# Fitting a minibinder to a Turicibacter DUF2935 protein

The surface this binder covers is mostly helical, a stretch of leucines and aromatic rings with charged side chains among them. It belongs to a DUF2935 domain-containing protein from Turicibacter, and the binder is a helical miniprotein of 79 residues.

Target sequence: MMNDQRYVTLSLELHLYFLRIMKEHSLFLEAGFTPQDSGLAYEAEQYKCEFEKLLAYTVGVSNGIIRPNVLNSGELITEFTFGTEAKTQMFTGIEINSSITNIEAGLYSGTNPLVSPNLVNYG

Starting binder: MSKSKKADMLLFAMDMDILMAEKIPGFAPELVEEVKRAAGGKEELVKRLKKFAKENREDVKEFLDEYPFYSPFKEMFGL

Backbone model:
Amino acid sequence: MMNDQRYVTLSLELHLYFLRIMKEHSLFLEAGFTPQDSGLAYEAEQYKCEFEKLLAYTVGVSNGIIRPNVLNSGELITEFTFGTEAKTQMFTGIEINSSITNIEAGLYSGTNPLVSPNLVNYG
Amino acid sequence: MSKSKKADMLLFAMDMDILMAEKIPGFAPELVEEVKRAAGGKEELVKRLKKFAKENREDVKEFLDEYPFYSPFKEMFGL
Repeated sequence: MMNDQRYVTLSLELHLYFLRIMKEHSLFLEAGFTPQDSGLAYEAEQYKCEFEKLLAYTVGVSNGIIRPNVLNSGELITEFTFGTEAKTQMFTGIEINSSITNIEAGLYSGTNPLVSPNLVNYG
Repeated sequence: MSKSKKADMLLFAMDMDILMAEKIPGFAPELVEEVKRAAGGKEELVKRLKKFAKENREDVKEFLDEYPFYSPFKEMFGL
């Protein structure tokens, strides 16, 4: 079914984008809490780990599905993401699973792209 | 878990993401609306989520326990 294939591709693209953003925001929240807010920092760390797990799973099943313009947009990761994650972990002491970023960087696009939303405009 | 069941759980999580993303002002609104149209509209999306949760209660409960971020959906699913 053409609609099912289009739906799966678009939903997977949204899912990848959503999870990456939520993971990064959870990290930013965790790094921003003071010691007096340790309960909130703990909660942010739990969400970060949840999003990392789900993102890793999603990335692992995304090869050959995502449209070329989405993968090349820079909205999921950039050439600087590895370095940024390494520096953030060093500065904050908060563990970041950079193997997810490595897998994302190696994703290849689908061979028959569908009609594209303009993902570039989602930022 | 079978390949078909894993794919179904992924689609389930993606459907929940659509509803979560729609509540975030300015978050990818054109993509969210396009995905909602591809799903057959919000009403069909919610109907599909409830049907899946009813038919897969144990798996859905396990997913929501593993991913508490999605725990607000427990009310929708009667869990």

All structures and binding effects here come from computation, and none is a laboratory measurement. Each round tests swaps in the binder against the incumbent, the best design so far. Because swaps come in pairs, one swap's share of an outcome is usually uncertain.

## Round 1: L45K/Y70Q

Binder L45, in helix 3, grazes target Y7, and Y70, in helix 5, rests on target L54. Is L45K/Y70Q positive, negative or null for predicted affinity?

Negative, most likely, and the starting design stays. The variant has no reliable bound structure. Both swaps put polar groups beside hydrophobic ones, which may be the cost.

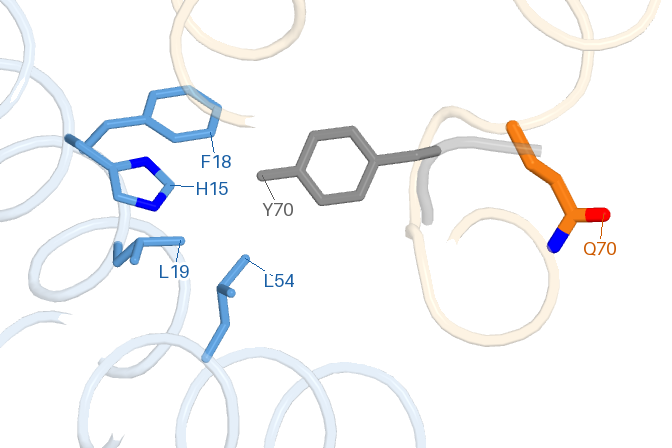
Y70Q, laid onto the earlier design's pose near target H15, F18, L19 and L54, with the old side chain gray, the new one orange and target residues blue. Throughout, dashed lines are the polar contacts of just the one model drawn; some don't hold up in repeat predictions, and the text doesn't count them.

## Round 2: V35L/A39K

In binder helix 2, V35 nestles among target Y7, L10, S11 and L14, while A39 touches Y7. Is the interaction likely to be reinforced by V35L/A39K?

No, it is predicted to be undermined, and the pair is dropped. The binder's placement becomes uncertain, perhaps because longer side chains crowd this close fit.

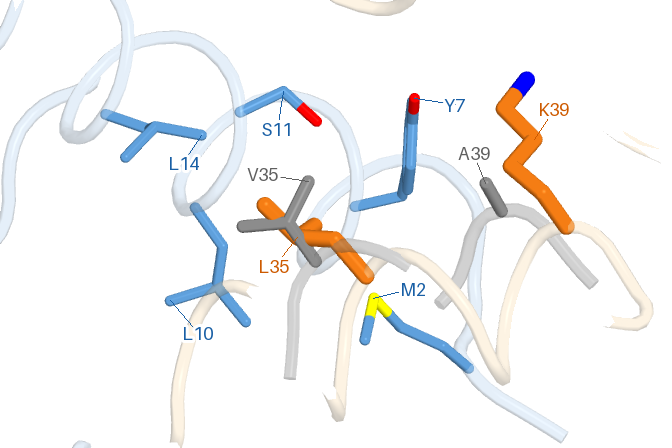
V35L/A39K beside target Y7, L10, S11 and L14.

## Round 3: M14R/Y67V

Binder M14, in helix 1, lies against target S11, L12 and H15, and loop residue Y67 covers target E50, K53 and L54. If the incumbent acquires M14R/Y67V, which way does binding move?

Downward, by prediction, so the incumbent holds. No dependable pose emerges. Arginine may be awkward to bury, and valine probably cannot span what the tyrosine ring covers.

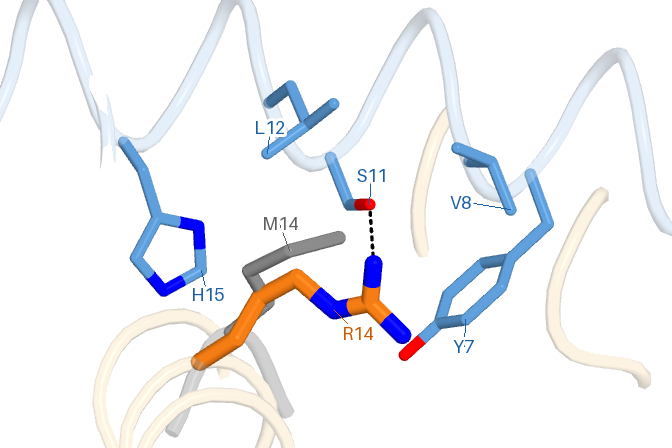
M14R near target S11, L12 and H15.

## Round 4: E34D/A38E

In binder helix 2, E34 forms a salt bridge with target R6 and touches L10, and A38 sits on target Y7. Would you expect E34D/A38E to help the binder engage?

Yes, it is predicted to help, and this becomes the incumbent. Binder D34 only brushes target L10, but E38 takes over the bridge and lies along target R6 and Y7. Position 38 seems to let one glutamate supply both charge pairing and packing.

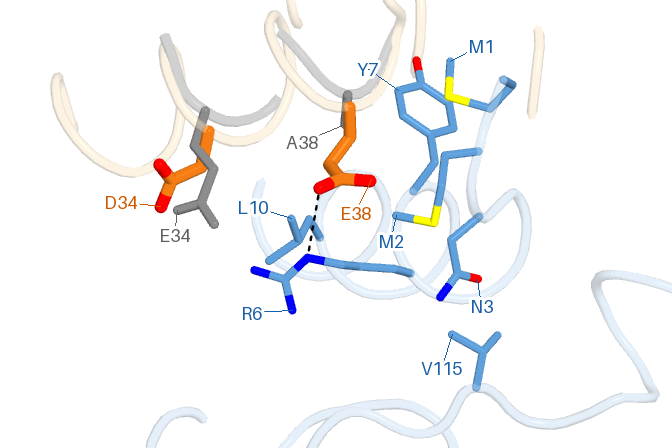
E34D/A38E around target R6, Y7 and L10.

## Round 5: K6I/V32A

Binder K6, in helix 1, now just reaches target Y57, and V32, in helix 2, leans on target L14. How would you rate K6I/V32A for affinity?

Strongly negative in the prediction, so it is discarded. The complex cannot be modelled with confidence. Alanine may leave a gap over target L14, though the isoleucine could also contribute.

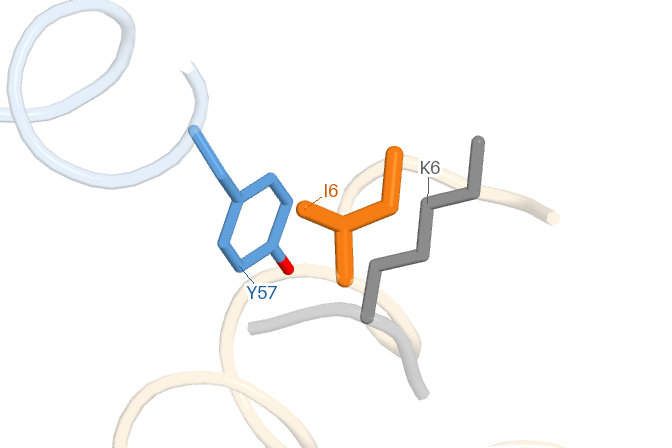
K6I beside target Y57.

## Round 6: K6E/D15S

In binder helix 1, K6 skims target Y57 and D15 hydrogen-bonds to target Y7. Is K6E/D15S likely to reinforce the interaction?

No, predicted binding is left about as is, and the incumbent stays. Binder E6 still skims Y57, and S15 keeps the hydrogen bond. Binder L11 gains contact with target Y7 while binder R48 loses its hydrogen bond there. Neither original charge looks essential.

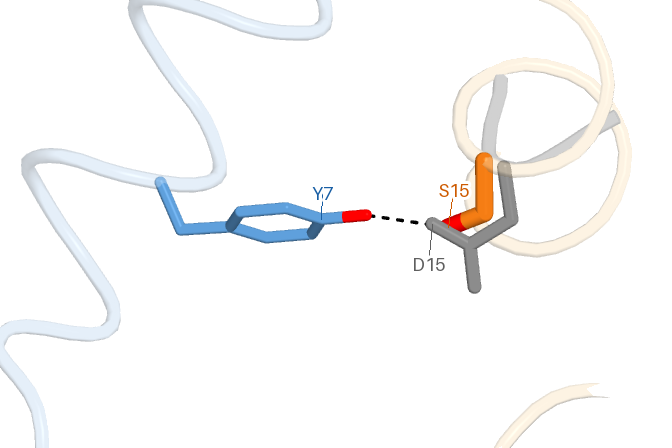
D15S beside target Y7.

## Round 7: D15M/A21Y

Binder D15 has that bond to target Y7, and A21, further along helix 1, lightly touches target F18. Where would D15M/A21Y send binding?

Sharply downward, the prediction says, and the pair is rejected. No trustworthy pose is found. A tyrosine may simply not fit where alanine faces target F18, although methionine's part is not isolated.

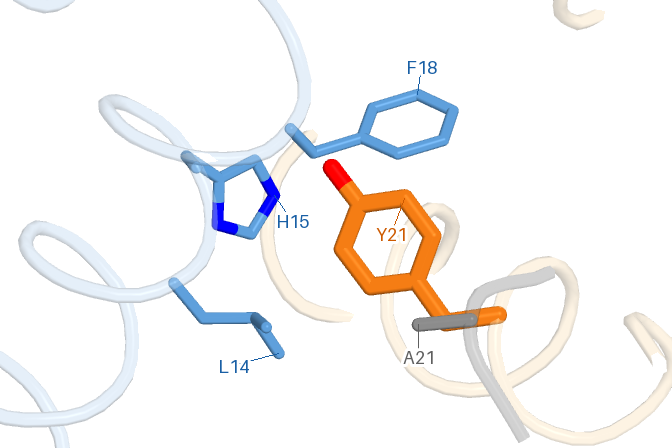
A21Y near target L14, H15 and F18.

## Round 8: M14Q/D17T

In binder helix 1, M14 contacts target S11, L12 and H15, while D17 hydrogen-bonds to H15 and touches target F18. Should M14Q/D17T help engagement?

Yes, it is expected to, and it gives a new incumbent. Binder Q14 keeps methionine's contacts and adds a hydrogen bond to target S11. T17 keeps aspartate's contacts without its charge. Binder A21 settles onto target F18 as binder M20 leaves it. Neutral polar groups plausibly suit this partly polar, partly greasy patch.

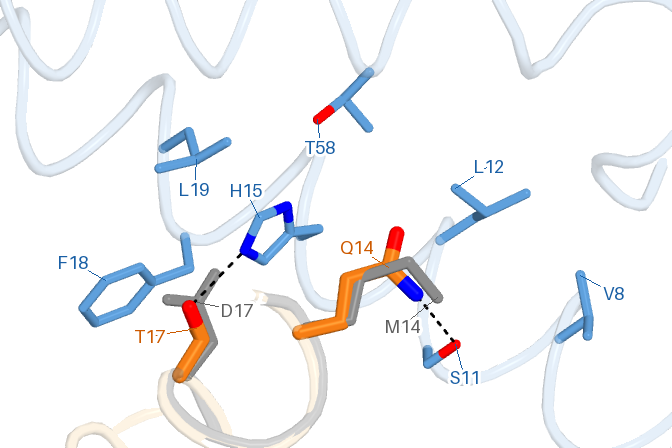
M14Q/D17T among target S11, L12, H15 and F18.

## Round 9: V35Y/R48V

Binder V35 sits among target Y7, L10, S11 and L14. R48, in binder helix 3, lies on target M2 and Y7 and hydrogen-bonds to the latter. Is V35Y/R48V positive, negative or null?

Very negative for predicted affinity, and it is not kept. The binding position is unresolved. Like round 2, this suggests little spare room at 35, and valine also lacks arginine's reach.

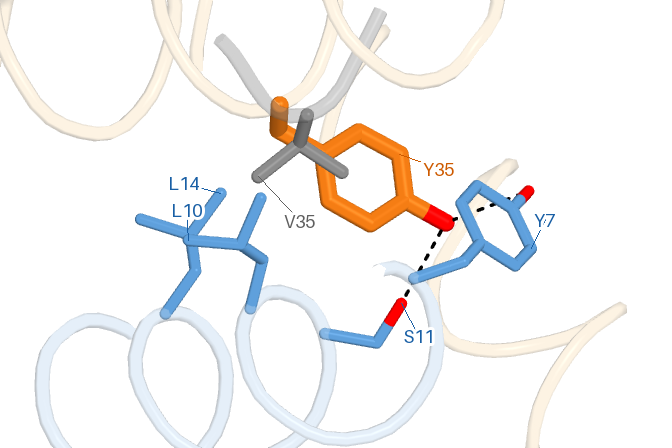
V35Y against target Y7, L10, S11 and L14.

## Round 10: F27I/E66P

Binder loop residue F27 meets target Y17, F18 and I21, and E66, in helix 4, forms a salt bridge with target K53. Does F27I/E66P stand to reinforce the interaction?

No, the computed interaction is badly undermined, and the incumbent remains. There is no convincing bound arrangement. Isoleucine gives up a ring among aromatic neighbors, while proline removes the charge and may distort the helix.

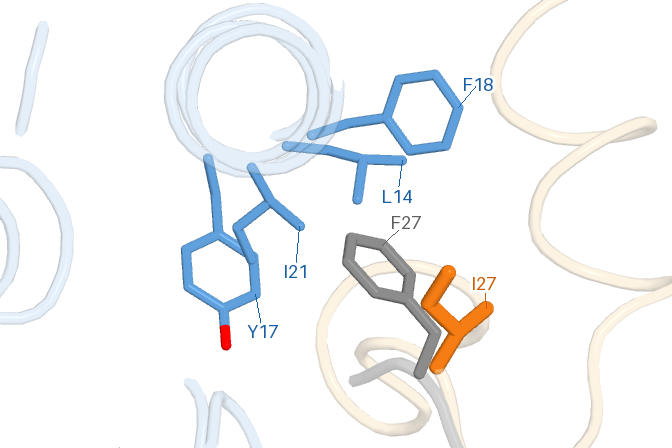
F27I, laid onto the earlier design's pose, near target Y17, F18 and I21.

## Round 11: L10E/E66S

Binder L10, in helix 1, rests on target Y57, and E66 pairs with target K53. With L10E/E66S, which direction would binding take?

Downward, in the model, so the swaps are set aside. Binder E10 still lies on Y57, but S66 hardly reaches K53. Binder A7 loses a backbone hydrogen bond to target Y57, and binder F63 and F69 lose target L54 and M22, respectively. The missing bridge and a charge against a ring could both be responsible.

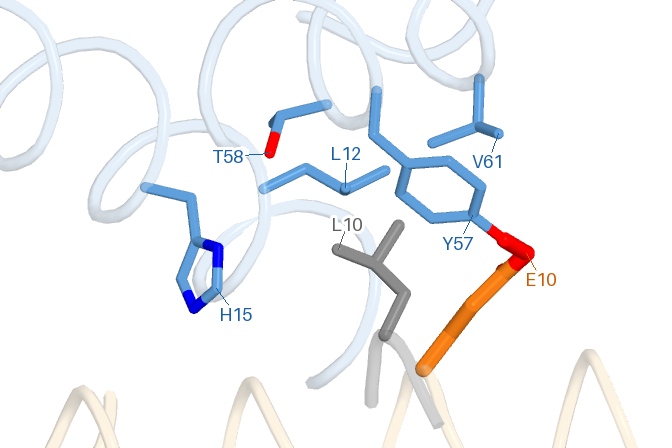
L10E near target Y57, T58 and V61.

## Round 12: A28E/R48E

Binder loop residue A28 touches target Y17, and R48 reaches target M2 and Y7. Would you expect A28E/R48E to aid engagement?

No, it is predicted to hinder it, and the incumbent stands. Binder E28 lands near target E75, where like charges probably repel. Binder E48 makes no lasting contact, and V35 slips off target S11, though F27 gains target L14.

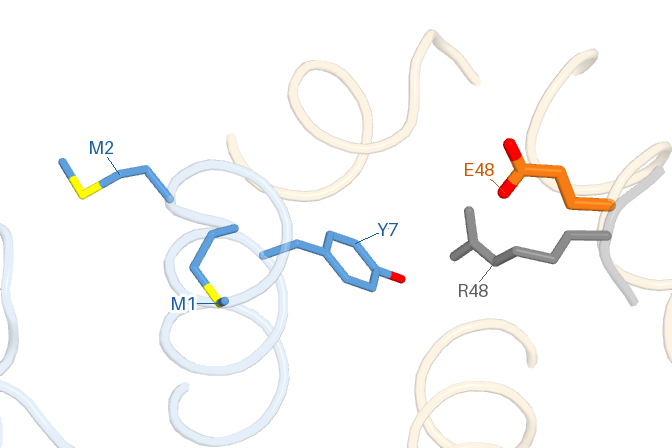
R48E near target M1, M2 and Y7.

## Round 13: E38D/R48T

Binder E38 bridges to target R6 and touches Y7 and L10, close to the like charge of target D4. Binder R48 lies on target M2 and Y7. What rating does E38D/R48T earn for affinity?

Negative, by prediction, and it goes no further. Binder D38 keeps the bridge but loses target L10, and T48 has no stable partner. Every replacement of R48 has come in a losing pair, hinting that its length or charge matters.

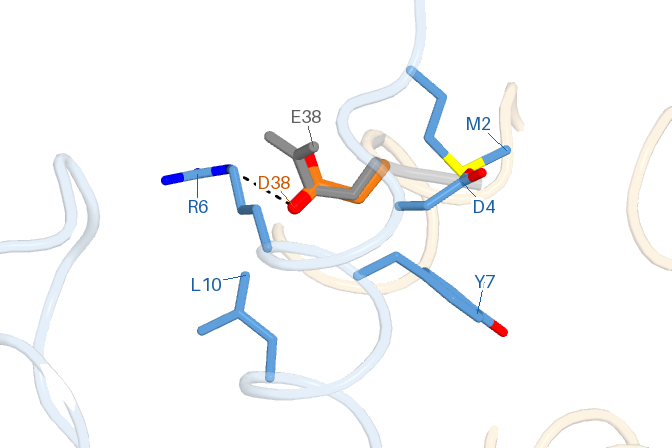
E38D near target D4, R6, Y7 and L10.

## Round 14: D15I/V32F

Binder D15 hydrogen-bonds to target Y7, and V32 by now only grazes target L14. Is the interaction likely to gain from D15I/V32F?

Yes, the modelled interaction is reinforced, and this variant takes over. Binder F32 presses on target L14, while I15 merely brushes Y7. Binder L45 gains target Y7, and R48 trades its hydrogen bond there for a salt bridge with target D4. Binder A7 and A28 lose their contacts with target Y57 and Y17. Better hydrophobic packing may outweigh these losses, and the bond from position 15 appears dispensable.

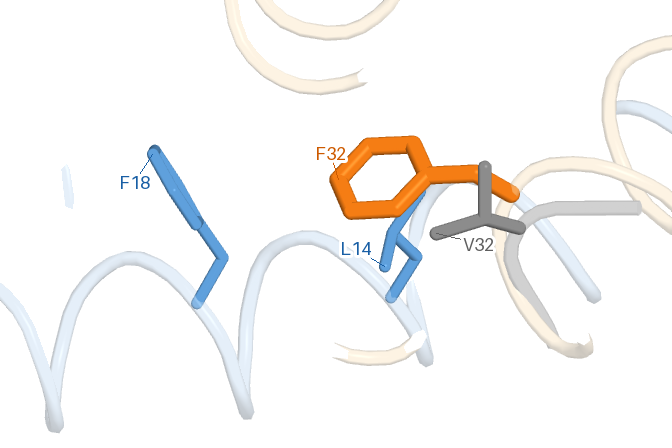
V32F beside target L14 and F18.

## Round 15: Q14M/Y67H

Binder Q14 has hydrogen bonds with target S11 and H15, and Y67 spans target E50, K53 and L54. Suppose the incumbent takes on Q14M/Y67H: where does binding go?

Steeply downward, according to the prediction, so both are dropped. Binder M14 packs without those bonds, and H67 exchanges broad packing for a hydrogen bond to target E50. Binder E66 loses its bridge to target K53, and F69 loses target Y47. Methionine served in earlier incumbents, so the tyrosine's loss may explain much of the fall.

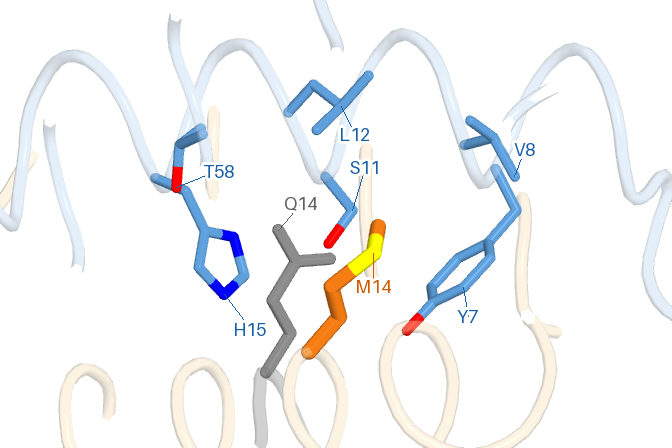
Q14M near target S11, L12 and H15.

## Round 16: F32I/P68S

Binder F32 lies on target L14, and P68, in helix 5, scarcely touches target E50. Would F32I/P68S be expected to help?

Yes, predicted engagement improves, making this the incumbent. Binder I32 still covers L14, and S68 hydrogen-bonds to E50 through both backbone and side chain. Proline has neither an amide hydrogen nor a hydroxyl, which likely explains some of the gain. Binder A28 regains target Y17 and bonds backbone to backbone with target Y122, while a few packing contacts elsewhere fade.

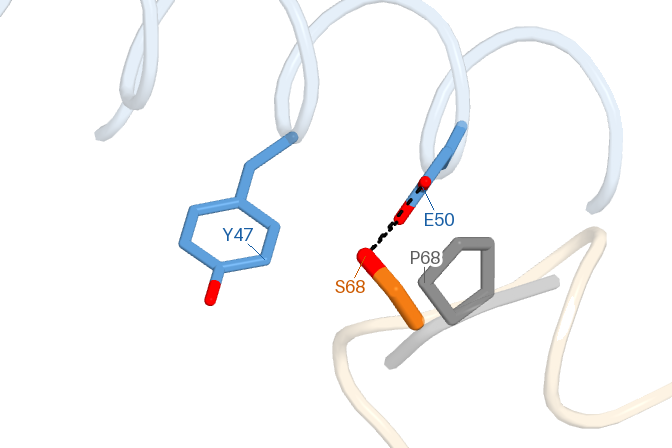
P68S beside target Y47 and E50.

## Round 17: A13S/S68T

Binder A13, in helix 1, brushes target H15, and S68 hydrogen-bonds to target E50. Is A13S/S68T positive, negative or null for affinity?

Positive, the prediction suggests, and both swaps are kept. Binder T68 preserves the bonds and also packs against E50, presumably helped by its methyl group. S13 only grazes target H15 and L54, and binder Y70 loses a hydrogen bond to H15. The contacts say little about what S13 contributes.

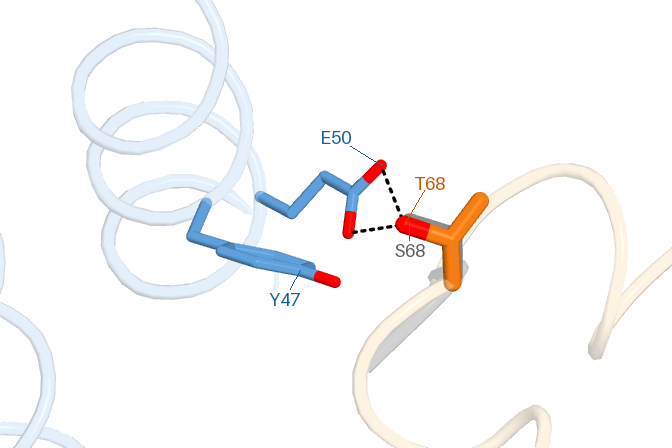
S68T beside target Y47 and E50.

## What this target wants

The best design is the one from round 17, which carries A13S/M14Q/D15I/D17T/V32I/E34D/A38E/P68T. It is predicted to bind far better than the start, with a confidently modelled interface.

Final binder: MSKSKKADMLLFSQIMTILMAEKIPGFAPELIEDVKREAGGKEELVKRLKKFAKENREDVKEFLDEYTFYSPFKEMFGL

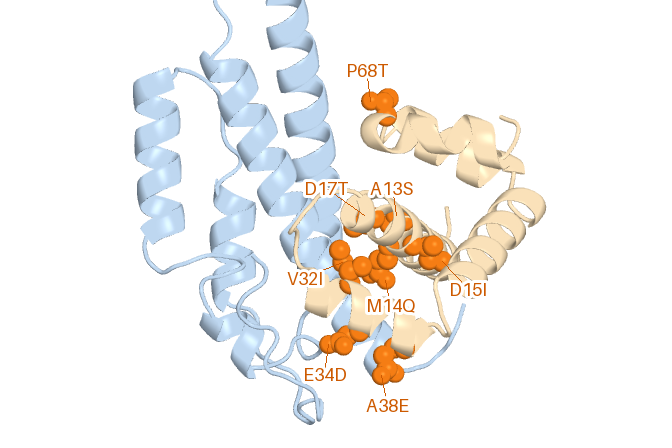
The whole final complex, with the target pale blue, the binder pale orange and side chains that differ from the start as orange spheres.

The predictions favor hydrophobic side chains sized to their sites: binder L10 on target Y57, F27 against target Y17, F18 and I21, and isoleucine or phenylalanine at 32 over target L14. Binder Y67, F69 and Y70 cover the stretch from target Y47 to L54. Binder A21, V35 and A39 seem best left small.

They also favor neutral hydrogen-bonding side chains, with binder Q14 at target S11, T17 at target H15 and T68 at target E50. Binder E38 and E66 pair with target R6 and K53, and R48 reaches target M2.

Judging from these paired swaps, the things to avoid are extra bulk at binder 21 and 35, alanine at 32, charge at 10 and 14, an acid at 28 near target E75, and the loss of R48, E66 or the rings at 27, 67 and 70.